The binder covered a surface made mostly of β-strands on a ChrR-like cupin domain-containing protein from Alphaproteobacteria. Hydrophobic side chains lay among charged ones there, bordered by a loop near the target's N-terminus.

Target sequence: MTETYRFDDRTIAWKPFAGFEGLYYHLLSVDHDAQVVDMLMKFDPHAECVPHRHVGPTKTLVLQGEHSLYDPVPDHGPANTTRRASGFGANRGDETHIEGGGADGAIILLMMTARDGVVYEILGADGGVERRITLDDFQRGLEKQQRDGRTRQRVQQ

The starting design was a 67-residue minibinder with three helices: MIDVKDFEGATKEEIIEMMLDFAVRRPTPKDSPYLKELEKIGLLKYIIELAEKVYEEYQKEQEEKKQ

Predicted complex (target, then binder):
Amino acid sequence: MTETYRFDDRTIAWKPFAGFEGLYYHLLSVDHDAQVVDMLMKFDPHAECVPHRHVGPTKTLVLQGEHSLYDPVPDHGPANTTRRASGFGANRGDETHIEGGGADGAIILLMMTARDGVVYEILGADGGVERRITLDDFQRGLEKQQRDGRTRQRVQQ
Amino acid sequence: MIDVKDFEGATKEEIIEMMLDFAVRRPTPKDSPYLKELEKIGLLKYIIELAEKVYEEYQKEQEEKKQ
């Protein structure tokens, strides 16, 4: 498969994940009635997220680059799954992994379903839950994203 | 991983529908903030173009197998 797919992301004001180099996001919607969060994620080359568990059904569409899933351990081995642009996957929830970008990074569309308001859980080194990320957290993130976008435009970007 | 088998036997319209189902959940109100954002950033158009390219690549692979 020829890898020539390039999504023009120039209109997106990517937000960095605090404390994680090379991971960025853009929230699209938070729907409390449907219990769904839709977002874009961008991975710099070889960037990885922390181990986490998706609580409910989740869909991923790879828009650009390569997106890999790894065992949820600090010194994981090679990728269990790699998807290139046009690749998509879904799970019914209760899936634990590390996600990462390939040699050219990745941009993905991520659609996550919450259960009882919880979207995903960040895991510690012992596999225990360190933090639950909720629909309310995402809603606050969306509101901050909107405020920061207006401020950035005024300052010059 | 994306596999060719995910699209085996699929028509172009089916591939477009599969990718749009990931982006546009049904039923989705026409005035939803989600659809508005998808249109604003050009993602809806991009997903359709991506699906069309996948179909073309799959058709080329099938023609090469016949040769």

All structures and outcomes here were computed, and none was measured in an experiment. Each candidate was made from the template, the best design up to that point, and compared with it. Mutations always refer to the binder.

## Candidate 1

Arg25Met left predicted binding about the same. In the loop after helix 1, the arginine had touched target Val36 and formed a salt bridge with Asp38. Methionine lay against target Lys59 instead, while binder Arg26 gained a hydrogen bond to target Ser29, possibly offsetting the loss. The template was unchanged.

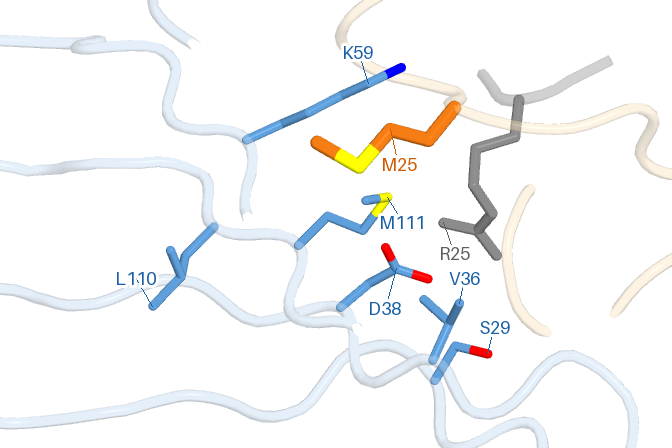
Arg25Met near target Val36, Asp38 and Lys59, with the old side chain gray, the new one orange and target residues blue. Dashes in these pictures mark polar contacts in a single prediction; a bond that most other predictions lack is treated as absent in the text.

## Candidate 2

Glu37Leu + Leu50Gln was far less likely to bind, by the model, which could not place it reliably. Glu37 in helix 2 had hydrogen-bonded to target His26, which a leucine side chain cannot do. Leu50 in helix 3 had rested on target Tyr5 and Ser86, and glutamine made that spot polar. Either change could have been responsible.

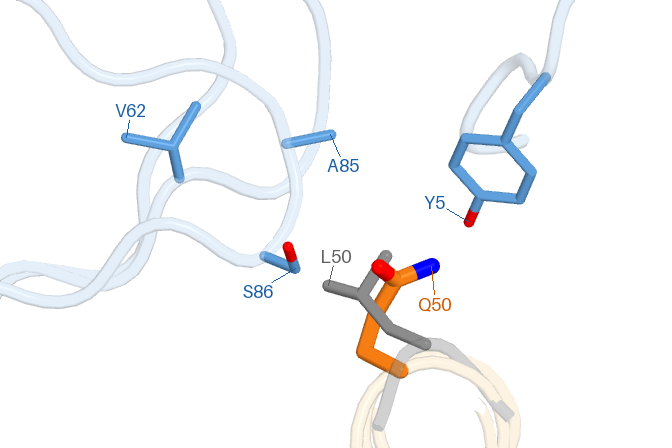
Leu50Gln with target Tyr5, Val62 and Ser86.

## Candidate 3

Tyr34Asp + Glu37Gln + Val54Phe was predicted to bind worse, and its position was uncertain. Tyr34 in helix 2 had covered target Leu28, Ser29 and Asp38, so an aspartate might have met charge repulsion. Gln37 may have altered the bond to target His26, and Phe54 added bulk where valine had only grazed target Ser86.

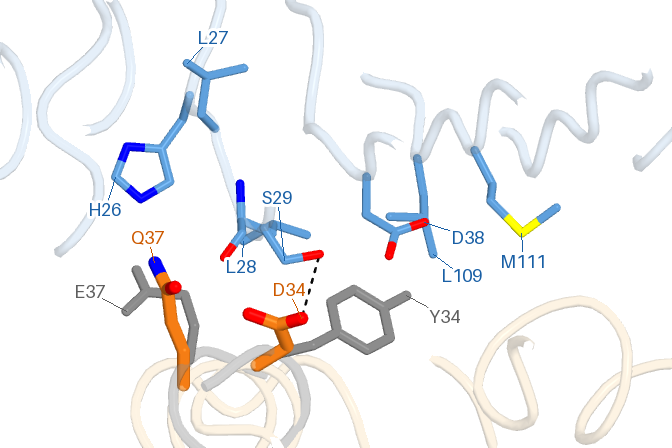
Tyr34Asp and Glu37Gln with target His26, Leu28, Ser29 and Asp38.

## Candidate 4

With Leu50Met, the modelled interaction got stronger. Methionine kept leucine's contacts with target Tyr5 and Ser86 and also reached Leu63, probably because its longer, flexible chain fitted the hydrophobic patch better. Binder Lys53 gained a hydrogen bond to the backbone of target Thr4, and binder Arg25 met target Met111. This became the template.

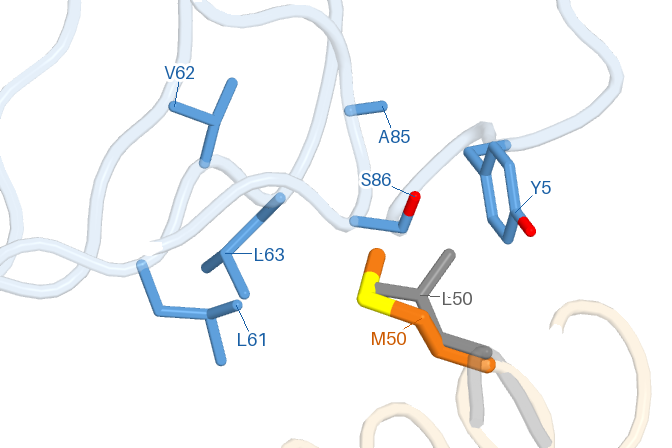
Leu50Met with target Tyr5, Leu63 and Ser86.

## Candidate 5

Phe22Gln made little difference to predicted binding. The helix 1 phenylalanine had spread across target Lys59, Thr60, Leu61, Phe88 and Gly89, with a backbone hydrogen bond to Lys59. Glutamine retained only the Phe88 contact. A new salt bridge from binder Arg25 to target Asp31 may have compensated. The mutation was not kept.

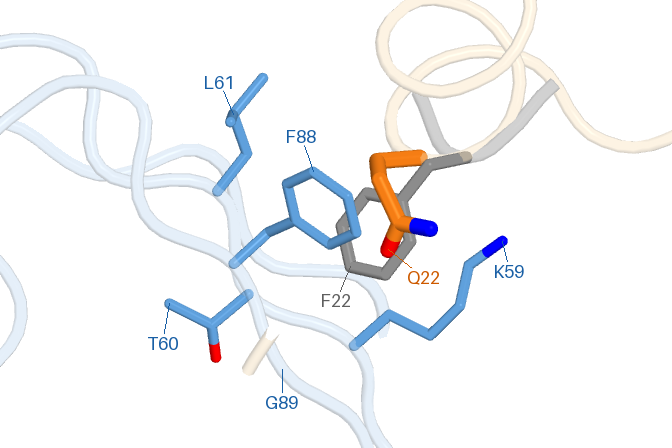
Phe22Gln with target Lys59, Leu61 and Phe88.

## Candidate 6

Leu43Asn was predicted to bind much more weakly, and no dependable arrangement of the complex emerged. Leu43 in helix 3 had nestled against target Phe7 and Leu63. A polar amide would probably pay to shed water there, with little hydrogen bonding in return.

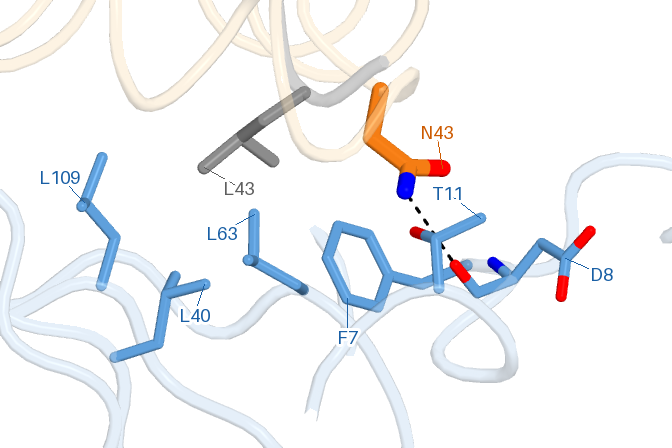
Leu43Asn with target Phe7, Leu63 and Leu109.

## Candidate 7

For Tyr34Asn + Ile41Trp + Met50Val, predicted binding was far worse, and the model could not settle on a placement. Asparagine removed the ring over target Leu28, tryptophan enlarged the helix 2 side chain beside target Ile12, and valine shortened the one reaching target Leu63. Their effects could not be separated.

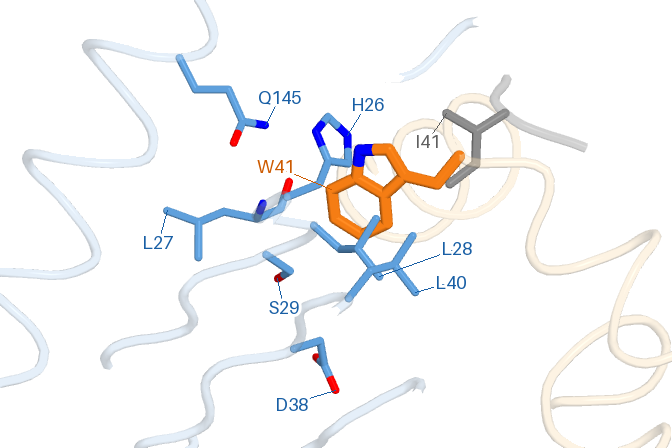
Ile41Trp, laid onto the earlier design's pose, near target His26, Leu28 and Leu40.

## Candidate 8

Tyr34His + Lys53Tyr made the modelled interaction much weaker. Histidine stayed by target Asp38 and hydrogen-bonded to Ser29 but lost Leu28. In helix 3, Tyr53 touched target Thr2, giving up the lysine's Thr4 backbone bond and Tyr5 contact. Binder Tyr46 also lost its bond to the backbone of target Arg6. A looser hold on the N-terminal loop may have outweighed the gains, which included binder Met50 reaching target Leu61.

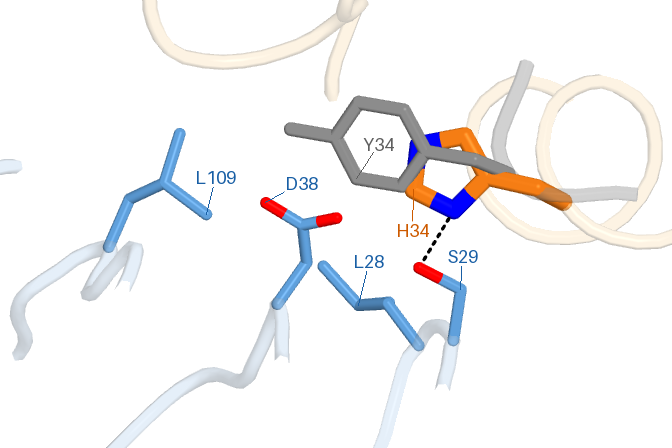
Tyr34His with target Leu28, Ser29 and Asp38.

## Candidate 9

Ala23Trp + Tyr34Arg was predicted to bind more tightly. Ala23 in helix 1 had scarcely reached target Leu109. The tryptophan spanned target Lys59, Thr60, Leu61, Phe88, Leu109 and Met111, taking over some ground from binder Phe22. Arg34 gave up target Leu28 but formed a salt bridge with Asp38, as did binder Arg26. Filling a hydrophobic patch and pairing with an acid were both plausible gains, though neither mutation was tested alone. The pair was carried forward as the template.

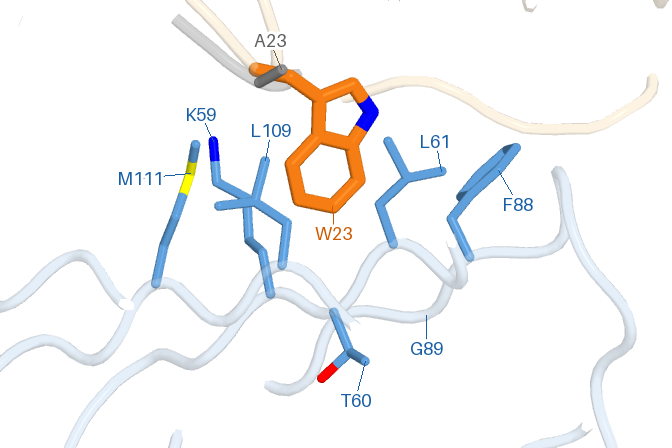
Ala23Trp with target Leu61, Phe88, Leu109 and Met111.

## Candidate 10

Tyr46Glu left the design far less likely to bind, by the model, and without a reliable placement. From helix 3, the tyrosine had lain against target Arg6, Phe7 and Leu63 and hydrogen-bonded to the backbones of Arg6 and Leu63. Glutamate probably lacked the reach for those bonds and put a charge beside hydrophobic residues.

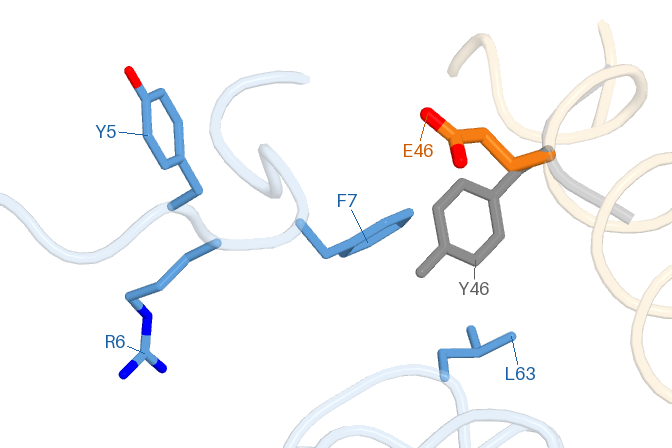
Tyr46Glu with target Arg6, Phe7 and Leu63.

## Candidate 11

Predicted binding was much weaker for Tyr46Asp + Met50Arg, whose position on the target remained unresolved. Both mutations put charges where uncharged side chains had met target Leu63. Given the result for Tyr46Glu, losing the tyrosine could have been enough.

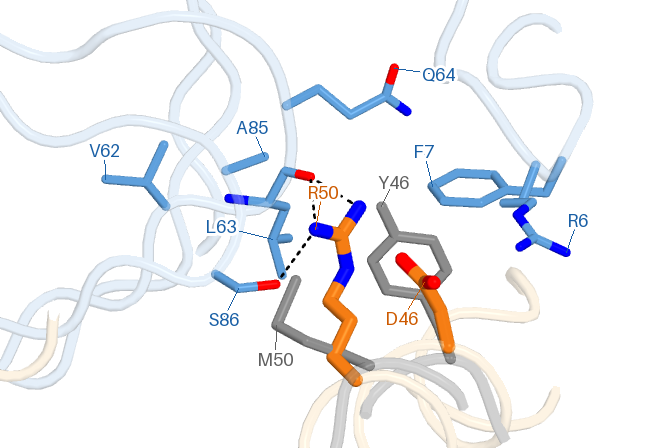
Met50Arg and Tyr46Asp with target Arg6, Phe7, Leu63 and Ser86.

## Candidate 12

Arg26Lys + Lys60Glu was predicted to bind more weakly. Lys26 kept the loop's positive charge but lost the salt bridge to target Asp38, although binder Arg25 formed one instead. Position 60 in helix 3 made no lasting contact with either side chain. This suggested that arginine's reach and broad guanidinium group mattered at 26, though an effect of the charge reversal at 60 could not be excluded.

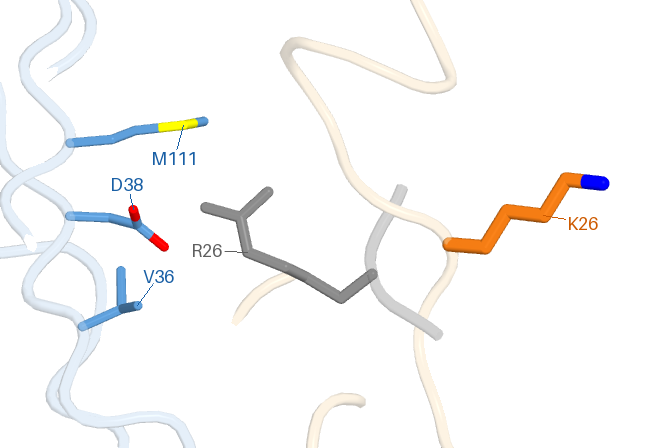
Arg26Lys with target Val36, Asp38 and Met111.

## Candidate 13

The model found Leu38His + Tyr46Leu + Lys53Gly far less likely to bind and gave it no trustworthy position. Histidine brought polarity to a helix 2 contact with target Leu28. Leu46 stayed hydrophobic but lacked tyrosine's hydroxyl. Glycine removed the side chain that had bonded to target Thr4 and may have destabilized helix 3. Any of these could have contributed.

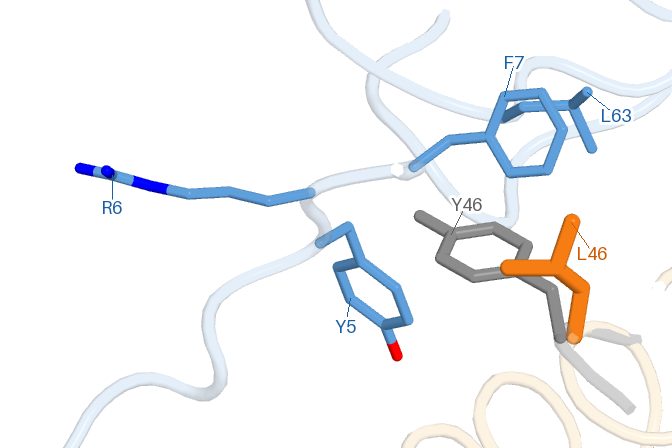
Tyr46Leu, laid onto the earlier design's pose, with target Arg6, Phe7 and Leu63.

## Candidate 14

Met50Thr weakened the modelled interaction greatly, leaving the binder's placement in doubt. Methionine had bridged target Tyr5, Leu61, Leu63 and Ser86. Short, polar and branched near the backbone, threonine probably could not fill that space.

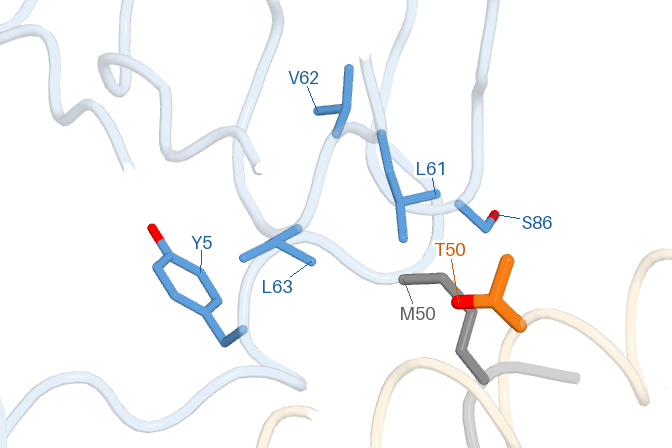
Met50Thr with target Tyr5, Leu61, Leu63 and Ser86.

## Candidate 15

Glu56Asp was predicted to bind about as well as the template. Neither acid engaged the target consistently from this helix 3 position, so shortening it probably cost nothing. The template stayed as it was.

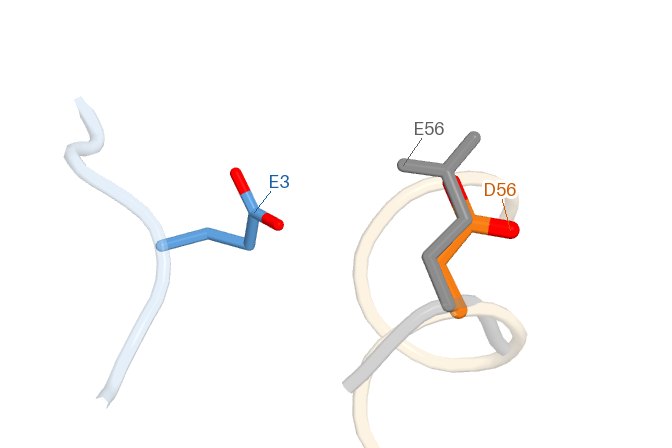
Glu56Asp near target Glu3.

## Candidate 16

With Glu39Lys, the modelled interaction was essentially unchanged. This helix 2 position had no persistent target contact before or after, which probably explained why reversing its charge was tolerated. The mutation was not retained.

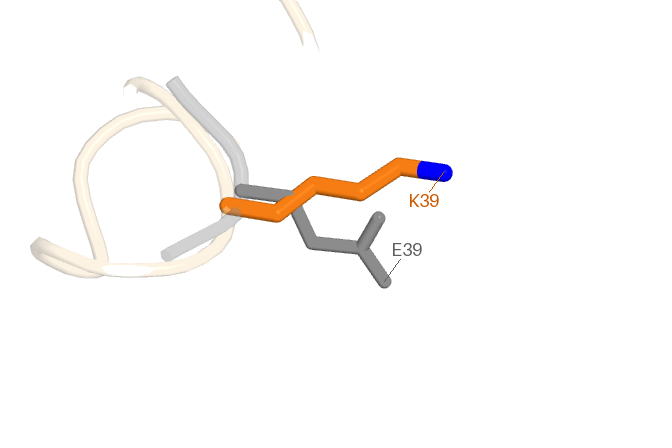
Glu39Lys, with no target residue close enough to be drawn.

## Candidate 17

Met19Phe + Phe22Val + Lys60Phe was predicted to bind better. In helix 1, Met19 had rested on target Leu61, and Phe22 had touched and hydrogen-bonded to target Lys59. Their replacements only brushed the target, and position 60 stayed out of contact, so the mutated residues' own contacts did not explain the gain. Binder Met1, however, settled onto target Lys59, Phe88 and Gly89, perhaps using room left by the smaller Val22. This became the template.

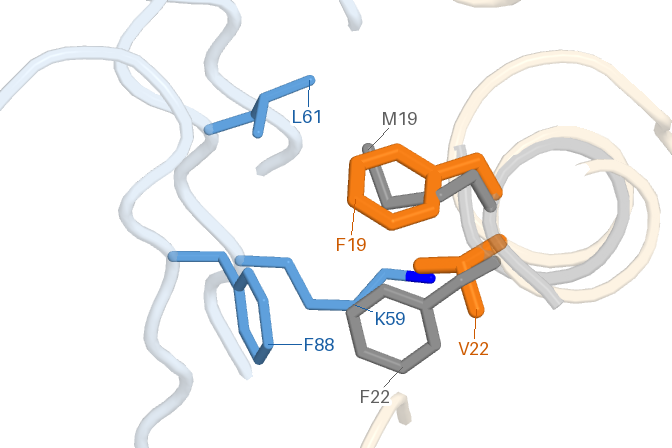
Phe22Val and Met19Phe with target Lys59, Leu61 and Phe88.

## The resulting design

Candidate 17 was the best overall, carrying Met19Phe + Phe22Val + Ala23Trp + Tyr34Arg + Leu50Met + Lys60Phe. It was predicted to bind far better than the starting design, and the model was confident in its interface.

Final sequence: MIDVKDFEGATKEEIIEMFLDVWVRRPTPKDSPRLKELEKIGLLKYIIEMAEKVYEEYQFEQEEKKQ

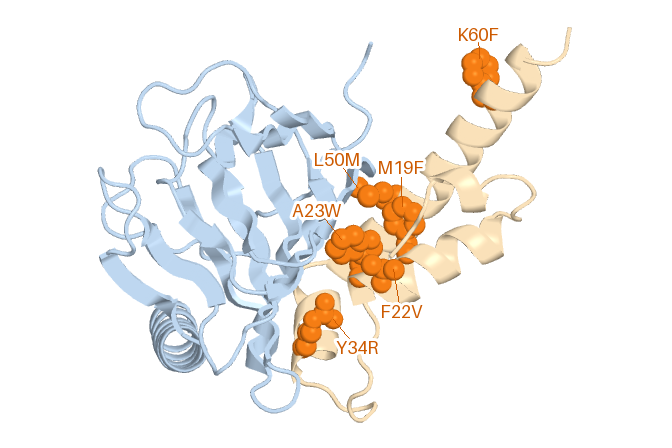
The whole final complex, with the target pale blue, the binder pale orange and side chains that differ from the start as orange spheres.

## What the predictions favored

The clearest preferences, supported by single mutations, lay on binder helix 3 around target Tyr5, Phe7 and Leu63. The predictions favored hydrophobic leucine at 43, tyrosine at 46 for its ring and hydrogen bonds to the target backbone, and long, nonpolar methionine at 50.

Evidence elsewhere came from combined mutations. The best design had a large aromatic at 23 against target Leu61, Phe88, Leu109 and Met111, with the binder's N-terminus also covering Phe88. Arginines at 26 and 34 paired with target Asp38. Binder Glu37 and Lys53 hydrogen-bonded to target His26 and Thr4, while binder Leu38 and Ile41 covered target Leu28 and Ile12.

The predictions argued against polar or charged replacements at 43, 46 and 50, against short side chains at 50 and, less firmly, against lysine at 26. Binder positions 22, 25, 39 and 56 tolerated the single mutations tried there.